Designing an antibody against a metalloprotease P/Homo B domain

The starting design is an antibody Fv that sits mostly on loops of its target, the P/Homo B domain of the transglutaminase-activating metalloprotease from Streptomyces mobaraensis. All structures and binding outcomes here are computed predictions, and none comes from an assay.

Target: TVNTTGGGSVFENTTQVAIPDAGAAVTSPIVVTRSGNGPSALKVDVNITHTYRGDLTIDLVAPNGKTWRLKNSDAWDSAADVSETYTVDASSVSANGTWKLKVQDVYSGDSGTIDKWRLTF

Starting design: VH: EVQLVQSGAEVKKPGSSVKVSCKASGGSSVRYLYSWVRQAPGQGLEWMGGIDTTFGEANYAQKFQGRVTITADESTSTAYMELSSLRSEDTAVYYCARMSKELYRPGRLDISWGQGTLVTVSS VL: NFMLTQPHSVSESPGKTVTISCTRSSGNILYDEIYWYQQRPGSAPTTVIYRFIDRASGVPDRFSGSIDSSSNSASLTISGLKTEDEADYYCQSYDRSTKEIVFGGGTKLTVL

Predicted starting complex, target first:
Amino acid sequence: TVNTTGGGSVFENTTQVAIPDAGAAVTSPIVVTRSGNGPSALKVDVNITHTYRGDLTIDLVAPNGKTWRLKNSDAWDSAADVSETYTVDASSVSANGTWKLKVQDVYSGDSGTIDKWRLTF
Amino acid sequence: EVQLVQSGAEVKKPGSSVKVSCKASGGSSVRYLYSWVRQAPGQGLEWMGGIDTTFGEANYAQKFQGRVTITADESTSTAYMELSSLRSEDTAVYYCARMSKELYRPGRLDISWGQGTLVTVSS
Amino acid sequence: NFMLTQPHSVSESPGKTVTISCTRSSGNILYDEIYWYQQRPGSAPTTVIYRFIDRASGVPDRFSGSIDSSSNSASLTISGLKTEDEADYYCQSYDRSTKEIVFGGGTKLTVL
């Protein structure tokens, strides 16, 4: 796992993780070193290469296990790739620790990779 | 090669209901999405709603919410669209369309259309 | 929620090239894929292009799709125009916010 952390506001992982076709969820970690709680508008940038983005569910998992659904699956959404910025209210969660992007392909027939993702506090 | 065969033309009175069927034959059984699209005389295509047969979830255009019901029967490979409280402006040709992924070809889609079903609403 | 706008009609001579535009009214056209359908008089639609540029099976390579981000539009281009290409052409996209399929108003192509 590669983390470009500076102890500041921006933390990312640029290590690719394969997303199996209709398989188990995969995770990509970011280790955050930051005191206090997260912000009310935690920015989550996600880049995924995939042949059918509607197959994917995407969750953010905080160090304490709190989970936000960033993206539901949508069978009608046939576009390739995810290049999105999501915002979550992380004000109830300690920022310090391992955060995970959790991605699952829930339909058969397509595959992809988590290319990179980034947290901006 | 997928063929979609729809039920025959119908003449209906205002206030009644119509149920149109769309039977699929051939093709692979990877995910199927059925759409119902209508076309009034001399007009363009209008999406009414559709169903994801993998999870059985139907979605409806806001205009038709409450009047349209879309279902599918996987055992007979048939999708259905029922439109209630018919009015003269519902006179149209009703098409089904099916989208599926090509087996073993990521990113490739197969989108087939039925022949259409004329529904005439008149007193 | 957005609309797709197409010219009402276009015409061109056999052997020439015609381009039919499809302009998205709000939001970036790149966010949701554009599909193209052909409907000959008296017939059901058939699929020509899916996902901006991919030709459906059996569609000749003289049909092509393209995107112009600066005008927020997609286009269907038909080169080597034949009289059999005379038809109505519809673009279509998907509105993720409303979960509705959106069709353009259609373009009547006349081959003179």

Numbering is sequential along each chain. Binder residues are marked heavy or light, and unmarked residues belong to the target.

Heavy Arg31, in CDR-H1, lies against Tyr52, Ala75 and Tyr107 and forms a salt bridge with Asp55. Heavy Lys101, in CDR-H3, pairs with Asp55 and Asp110, while CDR-H2 covers Tyr107. The light chain meets Arg53 and the loop from Asp74 to Ala79. This is our first working design.

Problem: Following heavy Arg31Lys, Lys101Arg and Leu109Ile with light Ile53Thr, how does binding compare with the working design?

Solution: It is predicted to be comparable, and the mutant is set aside. Heavy Lys31 trades the arginine's contacts for a hydrogen bond to Ser108, and heavy Ile109 only grazes Tyr52. Light position 53 stays off the interface. Heavy Arg101 keeps both salt bridges, which may cushion the losses.

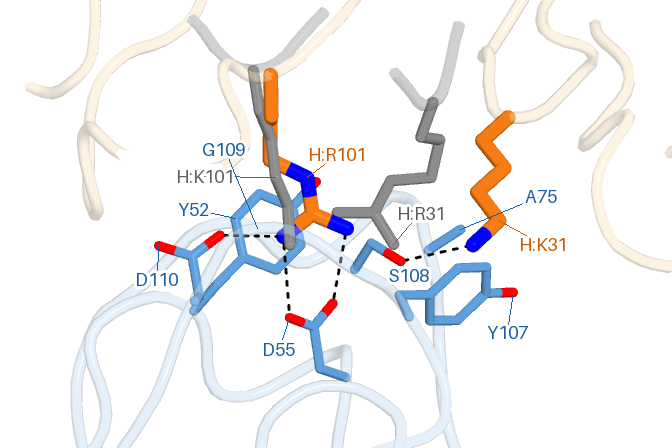
Heavy Lys101Arg and Arg31Lys near Tyr52, Asp55, Ser108 and Asp110, with old side chains gray, new ones orange and target residues blue. In every panel, a dashed line is a polar contact in that particular model; a bond that most other predictions lack is treated as absent in the text.

Problem: With heavy Asp52Leu and Asn59Tyr plus light Glu33Gly and Tyr94Pro, is binding tightened or loosened?

Solution: Greatly loosened, by prediction. The mutant cannot be placed reliably, so we can reason only from the old contacts. Light Tyr94 hydrogen-bonds to Asp74 and rests on Trp76 and Asp77, which proline could hardly reproduce. Leucine likewise cannot make the side-chain hydrogen bonds available to heavy Asp52 beside Tyr107.

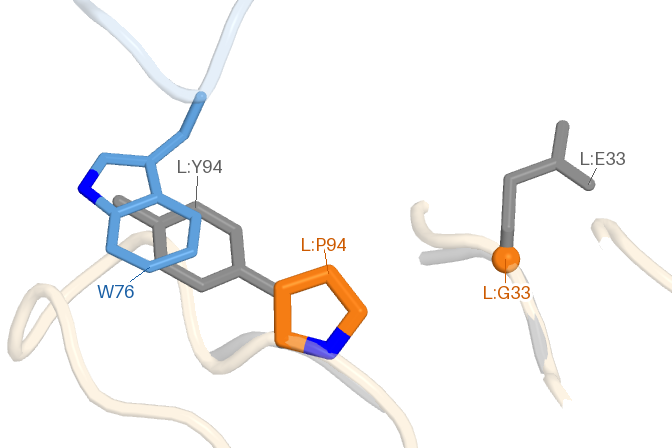
Light Tyr94Pro and Glu33Gly with Trp76, the old binder laid onto the new pose.

Problem: Were the binder to carry heavy Gly50Tyr with light Tyr31Gln and Glu33Thr, how would it fare?

Solution: It is expected to bind far worse. Heavy Tyr50 reaches Trp76 and light Gln31 keeps the backbone hydrogen bond to Arg53, but light Thr33 scarcely meets Ala79. The salt bridges from heavy Arg31 to Asp55 and light Asp32 to Arg53 disappear. Perhaps the added bulk unsettles the fit.

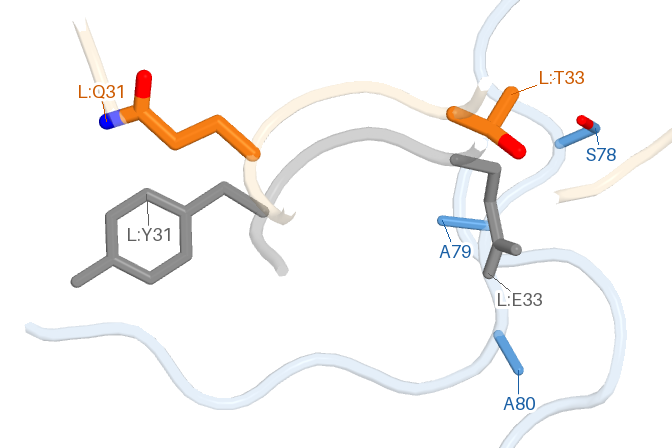
Light Glu33Thr and Tyr31Gln with Ser78, Ala79 and Ala80.

Problem: How would heavy Asp52Glu, Met99Tyr and Arg108Gly change engagement with the target?

Solution: Predicted engagement is about unchanged, so the working design stays. The longer heavy Glu52 keeps its hydrogen bond to Tyr107 and adds packing there, while heavy Tyr99 meets Trp76. Heavy Arg31 gains a salt bridge to Asp110 as heavy Lys101 loses its own to Asp55. Gains and losses may cancel.

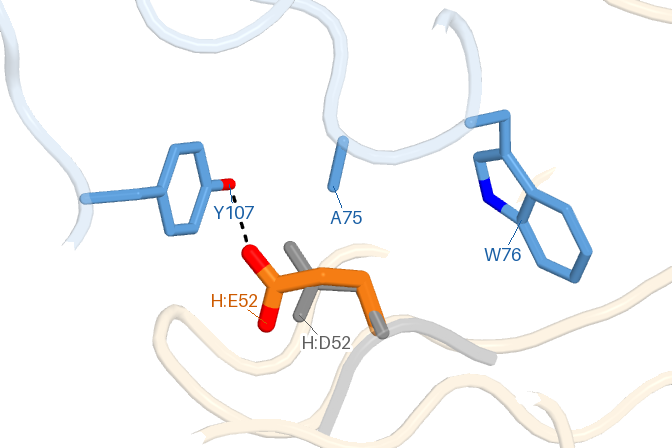
Heavy Asp52Glu with Ala75, Trp76 and Tyr107.

Problem: Do you think heavy Arg31Asn, Thr54Leu and Leu109Tyr leave the target bound more firmly?

Solution: No, less firmly, as modelled. Heavy Leu54 still lies on Tyr107 and heavy Tyr109 adds a hydrogen bond to Asp110, but heavy Asn31 contacts only Ser108. Lysine did likewise in the first mutant without an overall penalty, so the cost may lie with heavy Lys101, which here loses its salt bridge to Asp110.

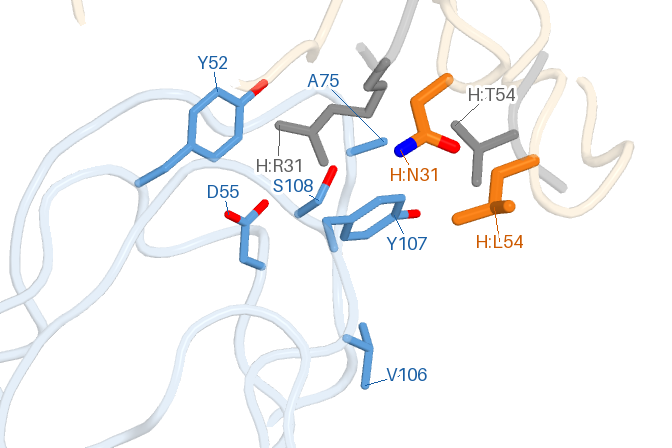
Heavy Arg31Asn and Thr54Leu with Tyr52, Asp55, Tyr107 and Ser108.

Problem: Might a mutant with heavy Arg31Phe and light Glu100Asp bind more poorly?

Solution: Yes, much poorer binding is expected. Heavy Phe31 lies against Trp76 and Tyr107, giving up Tyr52 and the Asp55 salt bridge. Heavy Leu109 also leaves Tyr52, and heavy Lys101 loses packing with Asp110. Light position 100 has no lasting contact before or after, though an indirect effect remains possible.

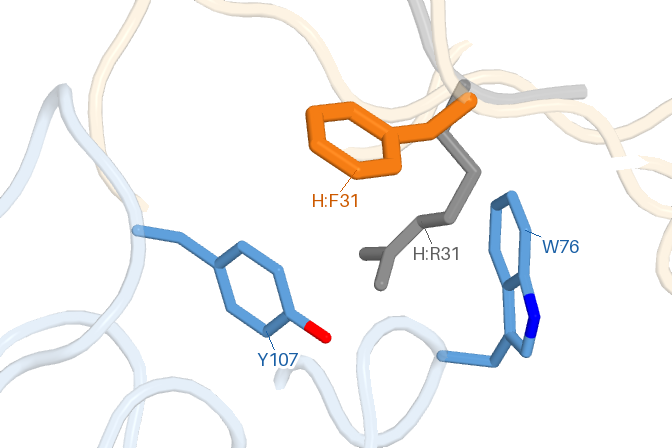
Heavy Arg31Phe with Trp76 and Tyr107, the old binder laid onto the new pose.

Problem: Following heavy Arg31Tyr, Ser35Lys and Pro106Asn, how does the binder compare with the working design?

Solution: The prediction is probably worse binding, and the mutant is dropped. Heavy Tyr31 keeps Tyr52 and Tyr107 but cannot form the salt bridge to Asp55. Heavy Asn106 adds hydrogen bonds to Thr51 and the Ser111 backbone. Heavy Lys35 presses against Trp76, where burying a charge may be costly.

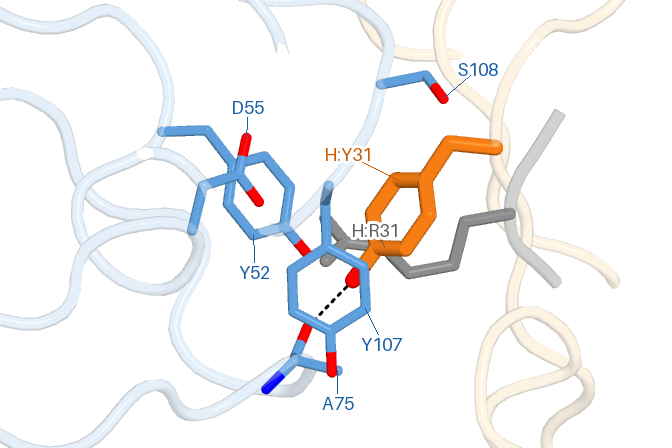
Heavy Arg31Tyr with Tyr52, Asp55, Ala75 and Tyr107.

Problem: With heavy Arg31Phe plus light Leu30Gly and Glu33Asp, is binding tightened or loosened?

Solution: Tightened, by prediction, and this becomes the working design. Heavy Phe31 now nestles among Tyr52, Ala75 and Tyr107, a natural setting for an aromatic ring. The shorter light Asp33 keeps its packing with Ala79 and adds hydrogen bonds to Ser78 and the Ala79 backbone. Light position 30 makes no lasting contact either way.

The same phenylalanine appeared in a mutant that fared far worse, so it cannot take the credit alone. The light-chain mutations may support a pose in which the ring fits.

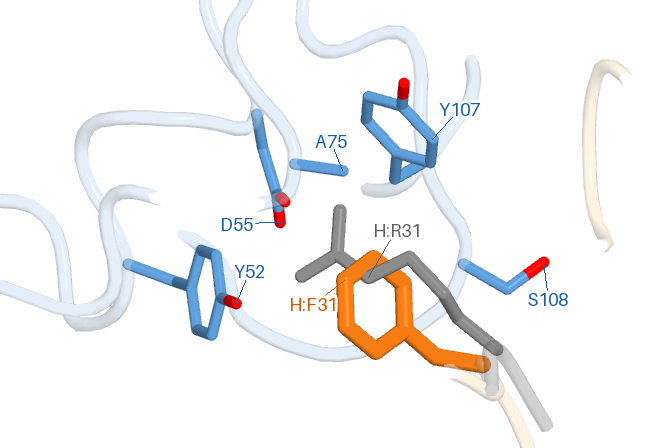
Heavy Arg31Phe with Tyr52, Asp55, Ala75 and Tyr107.

Problem: Were this design to carry heavy Val30Gly, Asp52Glu, Glu57Ile and Leu109Ile, how would it fare?

Solution: Slightly better binding is predicted, and all four are carried forward. Heavy Gly30 and heavy Ile109 ease away from Ser108 and Tyr52 respectively. Heavy Glu52 stays against Ala75 and Tyr107 but loses the hydrogen bond, and heavy Ile57 remains clear of the target. These contacts do not explain the gain.

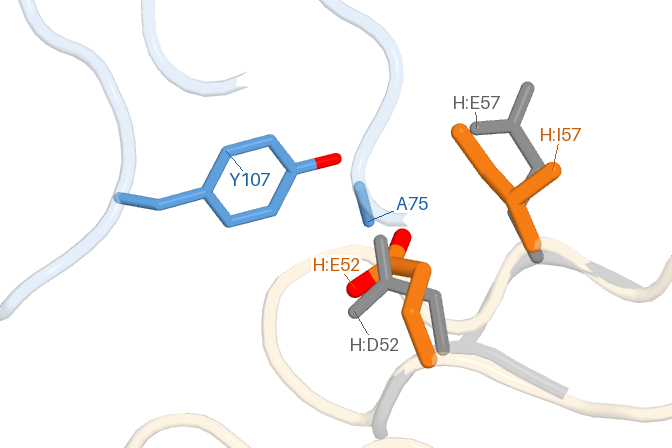
Heavy Asp52Glu and Glu57Ile with Ala75 and Tyr107.

Problem: How would heavy Ala58Thr and light Asp54Asn change engagement?

Solution: They slightly strengthen predicted engagement and join the working design. Heavy Thr58 only brushes Trp76, and light Asn54 has no stable partner on the target. However, heavy Glu52 and heavy Asn59 now rest against Trp76, suggesting an indirect benefit from enclosing its broad ring.

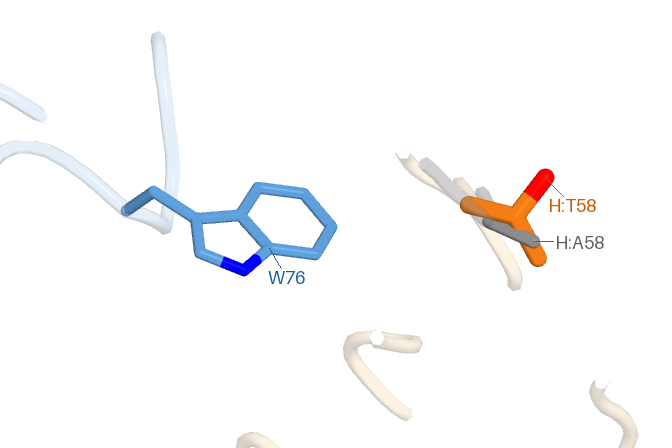
Heavy Ala58Thr with Trp76.

Problem: Would you say that heavy Phe55Asn and Ile109Leu leave the target bound more firmly?

Solution: No, the computed hold is less firm. Heavy Phe55 covers Val106 and Tyr107, whereas the small, polar asparagine hardly reaches Tyr107. Neighbouring CDR-H2 residues also lose Tyr107 and Trp76. Heavy Leu109 regains Tyr52, apparently too little to make up for the missing ring.

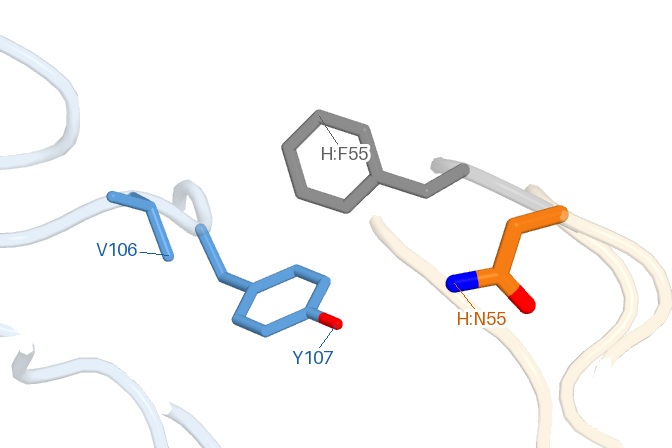
Heavy Phe55Asn with Val106 and Tyr107.

Problem: Might heavy Phe31Lys, Leu33Val, Glu52Asp and Arg105Pro give poorer binding?

Solution: Yes, far poorer binding is expected. Heavy Lys31 keeps Tyr107 but leaves Tyr52 and Ala75, while the shorter heavy Val33 and heavy Asp52 lose their packing with Trp76. Heavy Pro105 stays off the target. The pose shifts and heavy Phe55 leaves Tyr107, perhaps because several supports are trimmed at once.

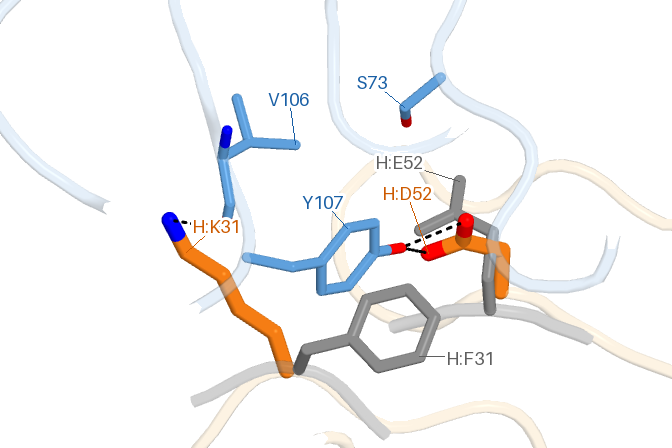
Heavy Phe31Lys and Glu52Asp with Ser73, Val106 and Tyr107, the old binder laid onto the new pose.

Problem: Following heavy Leu33Val and light Tyr94Trp, how does binding compare?

Solution: It is modelled as comparable, and neither mutation is kept. Light Trp94, also an aromatic hydrogen-bond donor, reproduces the tyrosine's contacts with Asp74, Trp76 and Asp77. Heavy Val33 meets Ala75 and Trp76, so valine can fit in this setting.

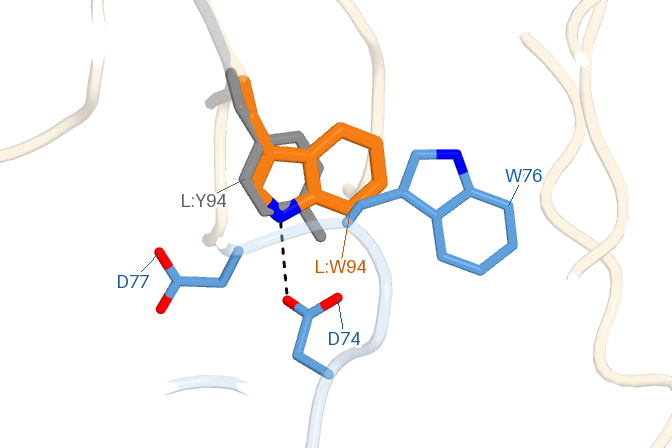
Light Tyr94Trp with Asp74, Trp76 and Asp77.

Problem: With heavy Leu103Pro plus light Thr98Val and Lys99Arg, is binding tightened or loosened?

Solution: Seemingly neither, by prediction, so the working design stays. Light Arg99 gains a salt bridge to Asp74, while the other two new residues make no lasting contact. Heavy Glu52 and heavy Asn59 slip off Trp76, which may offset the new charge pair.

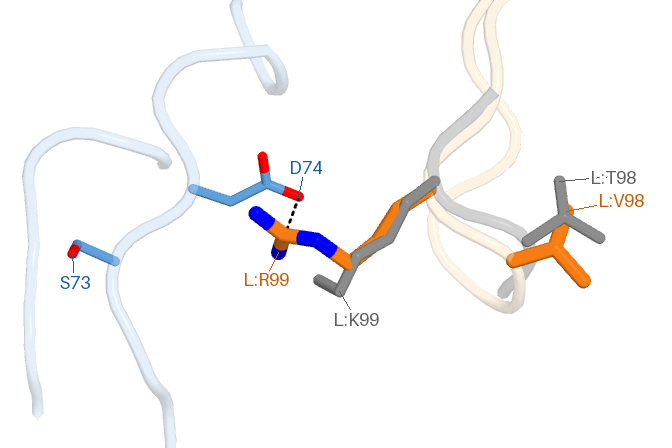
Light Lys99Arg and Thr98Val with Ser73 and Asp74.

The best design overall carries heavy Val30Gly, Arg31Phe, Asp52Glu, Glu57Ile, Ala58Thr and Leu109Ile, with light Leu30Gly, Glu33Asp and Asp54Asn. It is predicted to bind far better than the start, with a confidently modelled interface.

Final design: VH: EVQLVQSGAEVKKPGSSVKVSCKASGGSSGFYLYSWVRQAPGQGLEWMGGIETTFGITNYAQKFQGRVTITADESTSTAYMELSSLRSEDTAVYYCARMSKELYRPGRIDISWGQGTLVTVSS VL: NFMLTQPHSVSESPGKTVTISCTRSSGNIGYDDIYWYQQRPGSAPTTVIYRFINRASGVPDRFSGSIDSSSNSASLTISGLKTEDEADYYCQSYDRSTKEIVFGGGTKLTVL

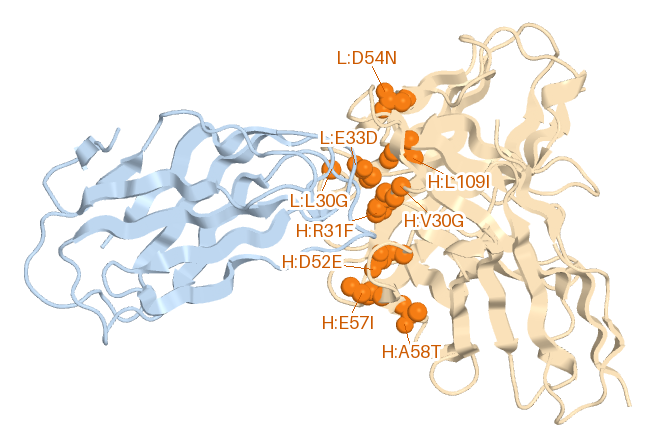
The whole final complex, target pale blue and binder pale orange, with side chains that differ from the start as orange spheres.

What does this target want from a binder? The predictions favor close packing around its aromatic residues: heavy Phe31 against Tyr52 and Tyr107, heavy Phe55 over Val106 and Tyr107, and an aliphatic side chain at heavy 33 beside Trp76, joined by heavy Glu52 and heavy Asn59. Around these they favor a positive charge at heavy 101 facing Asp55 and Asp110, light Asp32 opposite Arg53, and an aromatic hydrogen-bond donor at light 94 for Asp74.

Heavy Phe31 is favored only in company with light Gly30 and light Asp33, whose short side chain suits Ser78 and Ala79. The predictions disfavor combinations that remove the ring at heavy 55 or light 94, put glycine or threonine at light 33, or introduce bulk at heavy 50, and probably those with lysine at heavy 35. Because every mutant carries several mutations, each preference remains an inference.